Shaping a minibinder against a viral kinase

A protein surface that mixes greasy side chains, charges and exposed backbone poses a chemical problem: a binder must cover the nonpolar parts without depriving the polar ones of partners. The site on this Annadreamyvirus serine/threonine kinase was such a surface, formed largely by a helix and an N-terminal loop. All structures and binding outcomes here were predictions, with no affinity measurements behind them.

Target sequence: MQQLQITSATRIGNREDAQTVAEWDWDSNGFPEGWYYEGEGAQRLVLLSPDGVIYKKEKPGEHQVNVDEYLNYLRTRKVPVKNWRVPRTSLYTIGYESVIAMEYVEGKFDIECQRYGKGYNQECSCNQTPCTAWEWEKPTTLWDIIDLSETNILIEDDGTRVLIDIVA

Starting binder, a helical protein of 83 residues: DDDDDEVLVAILILERIFQRMAKKGKLSADELESYMKKLSKLAAKHKKGDSDALDELEDFIDDFAKPFGIPNFSSLDDILDFL

The predicted pose of the binder on its target:
């Protein structure tokens, strides 16, 4: 008999850490012991666990952002693109809250070059001369599936570009 | 191991799929409301420990997939490929 398999058999993170993130109080005077602030966007707080895993918590009033990201992850992992990847991602449900656990990726943000991709920057603030952002092409197979208008890109030491925020 | 509740994750994912389909005009507002109510009921059954909830979810997915030309449910991946 076939079982429904929505979540990957190989997971990143764990439910205990996801519960710590879900239960973290926005009014608290700090993060849980051993956890680090990694970043923040308009919709979510990003924490780094003691085990080196990224967790994303939705800000008050935001909902379904983590489910959307996980849905996009499921769609993108079917379409491998050379020199591009999405970090391994898991979704945890704690009550009716959803928490993303994501592979931590070391790399340099390509944030100053992300806005236009190629061809629009004559003087790019990425401190490269000439700016090489225009030399890469957005992989349409990924962007068409995700329908992204903007995302953060990390560049690993081997030149692989990693999409760490795939929520539209 | 402490695994996530795969039934609840499946329901959350399906809810987002239906909402995206409705925004793209692939579901009417009435169809969306009907499907969301069915999923909410299945989530409630599952949280009460009703052992029928998984089988009912699988039947719901199979019934949903038929109108889109997916002859038998084999995985959520098949539905994701359609969308």
């Amino acid at each position: 008999m076939q079982q429904l398999q929505i979540t990957s058999a190989t997971r990143i993170g764990n439910r205990e850490d996801a519960q710590t993130v879900a239960e973290w109080d926005w009014d608290s005077n700090g993060f849980p012991e051993g956890w680090y602030y990694e970043g923040e966007g308009a919709q979510r707080l990003v924490l780094l666990s003691p085990d080196g895993v990224i967790y994303k918590k939705e800000k008050p009033g935001e909902h379904q952002v983590n489910v959307d990201e996980y849905l996009n992850y499921l769609r993108t992992r079917k379409v491998p693109v050379k020199n591009w990847r999405v970090p391994r991602t898991s979704l945890y449900t704690i009550g009716y809250e959803s928490v993303i656990a994501m592979e931590y990726v070391e790399g340099k943000f390509d944030i100053e070059c992300q806005r236009y991709g190629k061809g629009y920057n004559q003087e790019c603030s990425c401190n490269q001369t000439p700016c090489t952002a225009w030399e890469w092409e957005k992989p349409t197979t990924l962007w068409d599936i995700i329908d992204l208008s903007e995302t953060n890109i990390l560049i690993e030491d081997d030149g692989t570009r990693v999409l760490i925020d795939i929520v539209a | 191991d402490d695994d996530d509740d795969e039934v609840l994750v499946a329901i959350l994912i399906l809810e987002r799929i239906f909402q995206r389909m409705a925004k793209k005009g692939k579901l009417s507002a009435d169809e969306l409301e009907s499907y969301m109510k069915k999923l909410s009921k299945l989530a409630a059954k599952h949280k009460k420990g009703d052992s029928d909830a998984l089988d009912e979810l699988e039947d719901f997915i199979d019934d949903f997939a038929k109108p889109f030309g997916i002859p038998n449910f084999s995985s959520l991946d098949d539905i994701l490929d359609f969308l």

Each variant was compared with the reference, the best design up to that point, beginning with this one.

Predicted affinity after mutating glutamate 58 to arginine and leucine 76 to isoleucine was about unchanged. Arg58, in the binder's third helix, hydrogen-bonded to the backbone of target Gln2 and Gln3, which glutamate had only grazed. In the fourth helix, Ile76 traded packing on target Ile6 for a backbone hydrogen bond with target Gln5. Neither mutation was kept.

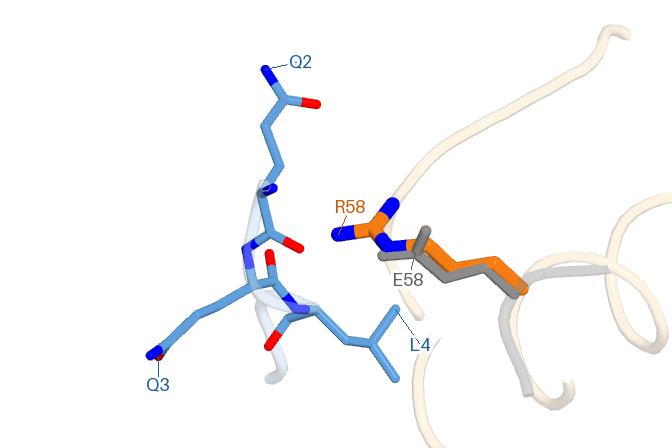
Glutamate 58 to arginine beside target Gln2, Gln3 and Leu4, with the old side chain gray, the new one orange and target residues blue. Only one of the repeated predictions is pictured each time, with dashes for its possible hydrogen bonds; the text goes by what most predictions agree on, which may be fewer bonds.

Applied to the reference, arginine 16 to lysine, glutamine 19 to serine and leucine 57 to alanine strongly disfavored predicted binding, leaving no reliable pose. In the first helix, Arg16 had lain against target Gln64 and Val67 and formed a salt bridge with Asp68, while Gln19 had hydrogen-bonded to Gln64. Leu57 had only brushed target Leu4. Shorter side chains may have failed to reach these partners.

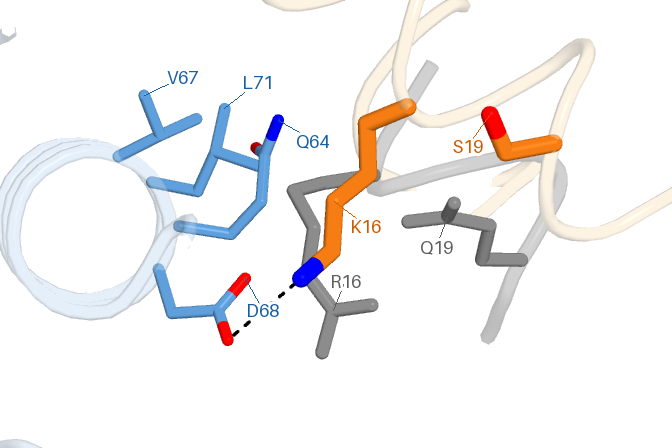
Arginine 16 to lysine and glutamine 19 to serine near target Gln64, Val67, Asp68 and Leu71.

The binder bearing isoleucine 13 to leucine and leucine 83 to methionine was predicted to engage the target more tightly, and became the reference. Ile13 had rested on target Leu71, whereas leucine, branching farther from the backbone, also reached Tyr70. At the binder's C-terminus, Met83 settled against target Arg75, which leucine had scarcely met. Either improvement in packing could have contributed.

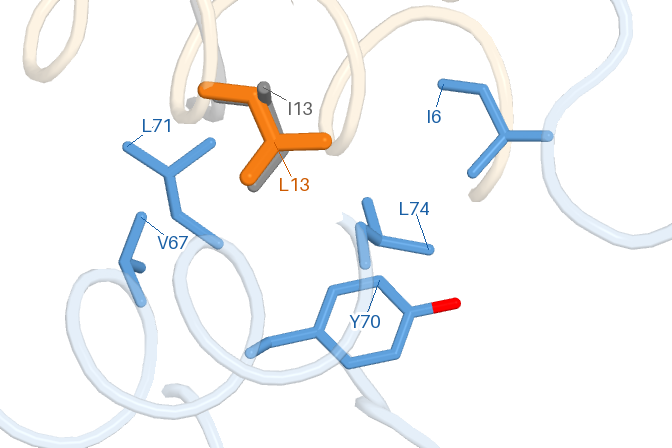
Isoleucine 13 to leucine among target Ile6, Val67, Tyr70, Leu71 and Leu74.

Mutating alanine 10 to serine, leucine 13 to alanine and isoleucine 61 to proline sharply lowered computed affinity, and no convincing complex emerged. Alanine probably could not fill the space Leu13 had occupied against target Tyr70 and Leu71. Ala10 and Ile61 had made only glancing contact, but serine added polarity near target Leu4 and Ile6, and proline could have disrupted the third helix.

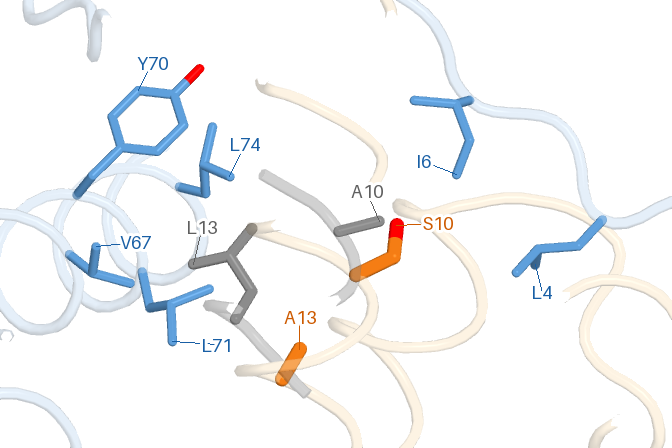
Leucine 13 to alanine and alanine 10 to serine near target Leu4, Ile6, Tyr70 and Leu71.

Modelled affinity following aspartate 2 to glutamate, leucine 8 to methionine and leucine 76 to valine turned out higher, and all were carried forward. Their own contacts explained little: Glu2 still skimmed target Arg11, Met8 still lay on target Thr93, and Val76 still covered target Ile6. A subtle reseating may have helped, since binder Val9 gained packing on target Thr7 and Tyr70, and binder Gln19 a hydrogen bond to target Gln64.

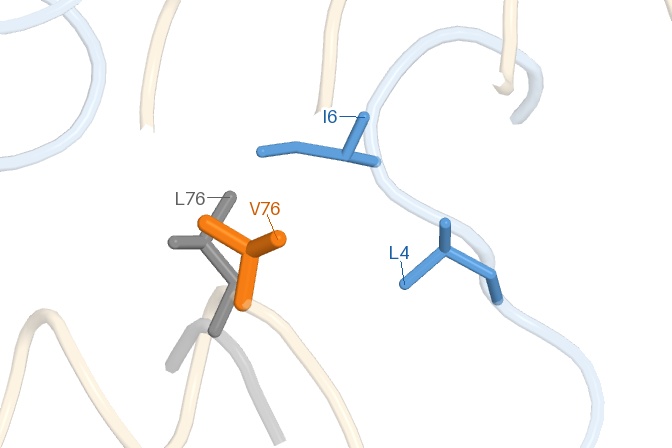
Leucine 76 to valine beside target Leu4 and Ile6.

On this new reference, glutamate 6 to glutamine was essentially neutral for predicted binding and was set aside. Glu6, in the first helix, had packed against target Leu4 and Ile6 and hydrogen-bonded to the Ile6 backbone. Glutamine gave up those contacts, suggesting that they contributed little.

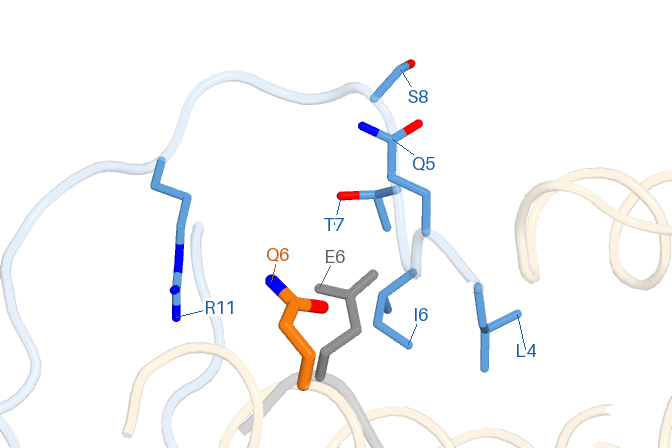
Glutamate 6 to glutamine near target Leu4, Ile6, Thr7 and Arg11.

The variant carrying alanine 44 to glutamate was expected to bind about as tightly as the reference, which stayed in place. Neither side chain at this second-helix position made lasting contact with the target, so the added charge had no evident partner there.

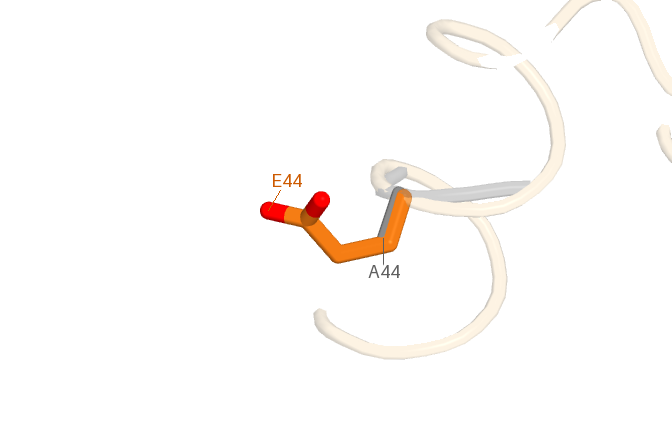
Alanine 44 to glutamate, with no target residue close enough to be drawn.

Combining aspartate 5 to histidine, alanine 44 to glutamate and aspartate 77 to glutamate raised predicted affinity, giving a new reference. In the fourth helix, Asp77 had formed a salt bridge with target Arg77. The longer glutamate preserved it while packing on target Thr7 and Lys78 and hydrogen-bonding to Thr7, and its backbone bonded to target Ile6 and Lys78. His5 lost aspartate's salt bridge with target Arg15 and bonded to the backbone of target Thr93. Glu44 remained out of contact, as it had when tested alone. Glu77 was thus a plausible but unisolated source of the gain.

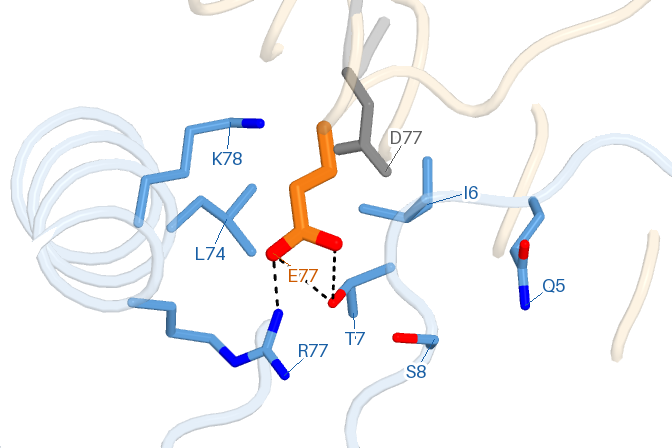
Aspartate 77 to glutamate among target Ile6, Thr7, Arg77 and Lys78.

Computed affinity after aspartate 81 to proline was higher, and the mutation was retained. Asp81, late in the fourth helix, had formed a salt bridge with target Lys78, while proline made no persistent contact. Elsewhere, binder Glu6 gained packing on target Leu4 and Ile6, and binder Glu58 on Leu4, although His5 and Glu77 each lost a hydrogen bond. The benefit was presumably indirect. Exposed salt bridges can be worth little, because water competes for both charges.

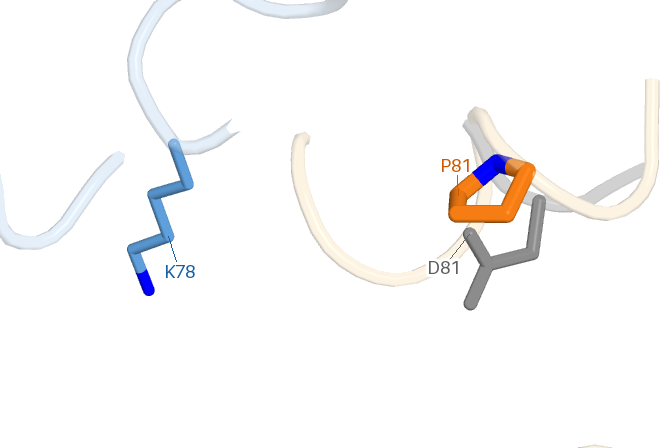
Aspartate 81 to proline near target Lys78.

Introducing glutamate 6 to aspartate, valine 9 to threonine and glutamate 77 to valine disfavored modelled binding, so the reference stood. Val77 packed on target Leu74 but lacked glutamate's bonds to target Ile6, Thr7 and Arg77. Asp6 lost the salt bridge with target Arg11, and Thr9 exchanged packing on target Tyr70 for a hydrogen bond to Thr93. Since an uncharged residue had been tolerated at position 6, the other mutations seemed likelier causes.

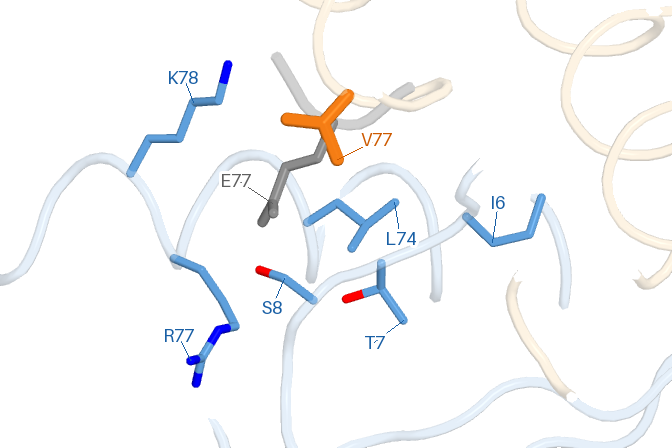
Glutamate 77 to valine near target Ile6, Thr7, Leu74 and Arg77.

With arginine 20 to lysine, the binder was predicted to hold the target about as tightly as the reference, which was unchanged. Lysine preserved this first-helix position's salt bridge with target Asp68. It lost packing on target Leu71 and a hydrogen bond to Asn72, but also escaped the nearby positive charge of Arg75. These effects may have cancelled.

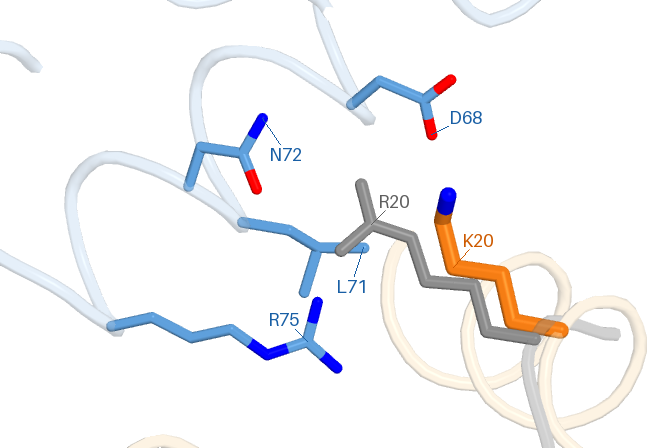
Arginine 20 to lysine beside target Asp68, Leu71, Asn72 and Arg75.

Changing glutamate 6 to tyrosine and leucine 80 to methionine greatly lowered predicted affinity, and the binder found no dependable placement. Leu80, in the fourth helix, had nestled against target Leu71, Leu74 and Arg75. Flexible methionine may have fitted there poorly, or the bulky tyrosine may have crowded target Leu4 and Ile6, where Glu6 had lain.

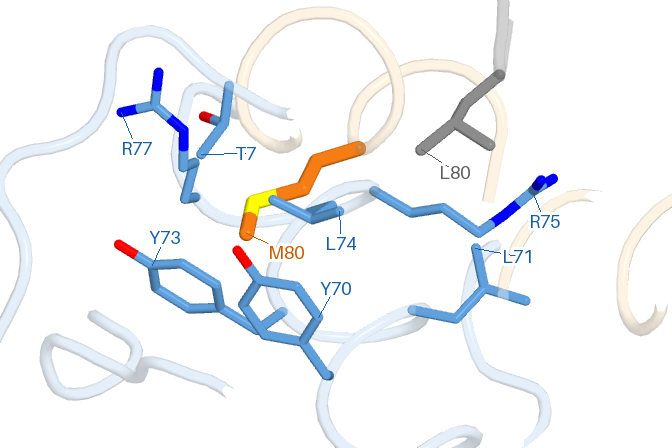
Leucine 80 to methionine, laid onto the earlier design's pose, near target Leu71, Leu74 and Arg75.

Expected affinity following arginine 16 to tyrosine and glutamine 19 to methionine turned out far lower. Tyr16 retained packing on target Gln64, Val67 and Asp68 and added Leu71, but offered Asp68 a neutral hydrogen bond in place of a salt bridge. Met19 lost the hydrogen bond to target Gln64. Extra packing apparently could not replace the polar pairing, although the earlier lysine and serine variant suggested that charge and polarity alone might not suffice either.

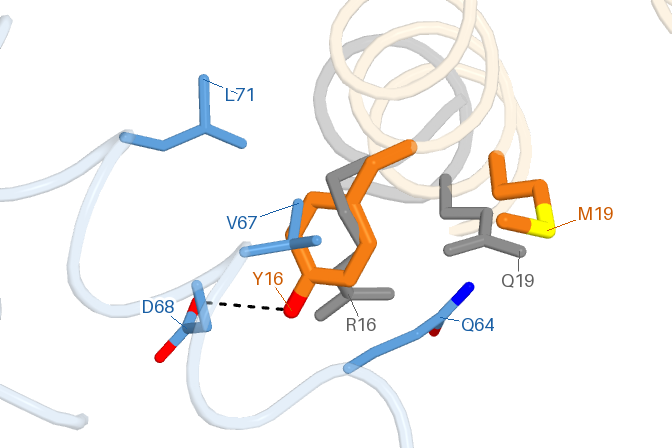
Arginine 16 to tyrosine and glutamine 19 to methionine near target Gln64, Val67, Asp68 and Leu71.

Together, histidine 5 to tryptophan, leucine 13 to phenylalanine and aspartate 62 to valine heavily disfavored computed binding, yielding no credible pose. His5 had lightly touched target Arg15, Tyr92 and Thr93, and Leu13 had fitted against target Tyr70 and Leu71, so larger rings may have overfilled either space. Valine also could not supply the hydrogen bond from the Asp62 side chain to the target Met1 backbone.

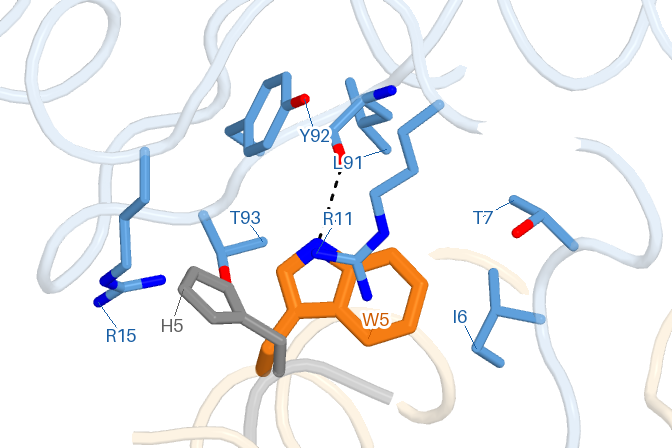
Histidine 5 to tryptophan near target Arg11, Arg15, Tyr92 and Thr93.

The binder bearing aspartate 3 to threonine, glutamate 6 to glutamine and lysine 47 to leucine was modelled as binding more tightly, and replaced the reference. In the second helix, Lys47 had packed on target Tyr96, and leucine covered both that residue and Gly95. Position 3 made no steady contact before or after. Gln6 lost packing and the salt bridge with target Arg11, and had been neutral in an earlier background. Nonpolar coverage by Leu47 was therefore an attractive, though unproven, explanation.

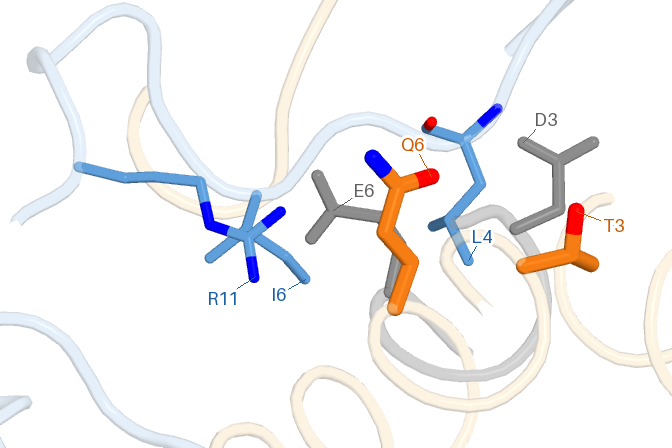
Glutamate 6 to glutamine and aspartate 3 to threonine, with target Leu4, Ile6 and Arg11.

Mutating aspartate 4 to asparagine and glutamate 58 to arginine lowered predicted affinity, and both were discarded. Asn4 lost a faint contact with target Arg15. Arg58 bonded to the backbone of target Gln2 and still packed on Gln3, but gave up the packing and backbone hydrogen bond that Glu58 now made with Leu4. Those contacts had been absent when arginine was first tried, perhaps explaining the different outcome, though Asn4 could also have mattered.

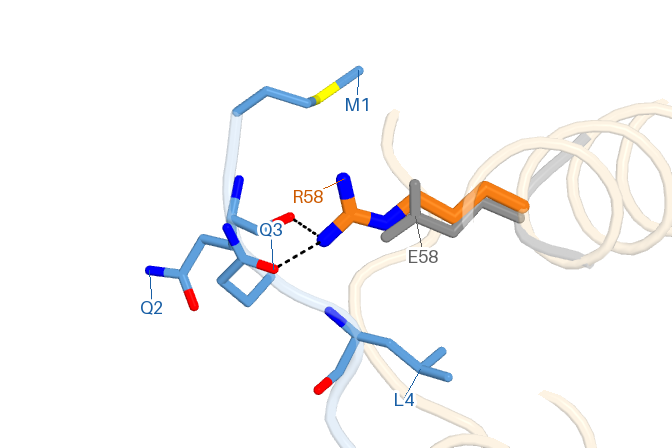
Glutamate 58 to arginine beside target Met1, Gln2, Gln3 and Leu4.

The best design overall was the reference that introduced Thr3, Gln6 and Leu47. It had a confidently modelled interface and far better predicted binding than the starting binder.

Final sequence: DETDHQVMVAILLLERIFQRMAKKGKLSADELESYMKKLSKLAEKHLKGDSDALDELEDFIDDFAKPFGIPNFSSVEDILPFM

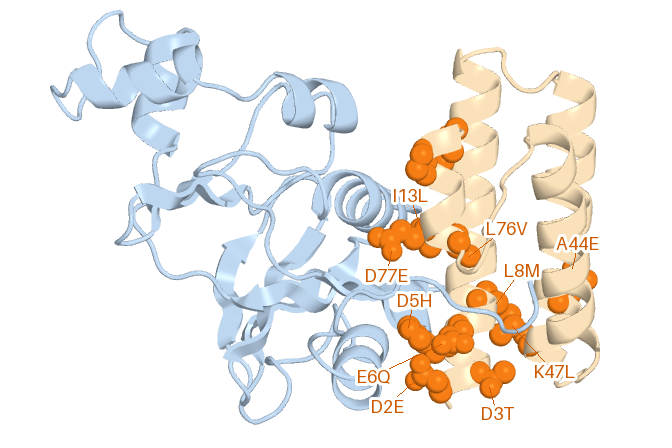
The final complex, with the target pale blue, the binder pale orange and side chains that differ from the start as orange spheres.

The predictions favored medium-sized aliphatic side chains over the target's nonpolar patches: binder Leu13 and Leu80 around target Leu71 and Leu74, Val9 and Val76 on target Ile6, and Leu47 on target Gly95 and Tyr96. They also favored long polar partners alongside, with binder Arg16 and Gln19 facing target Asp68 and Gln64, Glu77 linking target Thr7 and Arg77, and Glu58 meeting the target Leu4 backbone. Binder position 20 accepted either arginine or lysine, and proline at 81 was preferred to a salt-bridging aspartate. Although mostly tested in combination, the changes to avoid appeared to be aromatic bulk at binder positions 5, 6, 13 and 16, alanine at 13, methionine at 80, and loss of the polar pairings at 16, 19 and 77.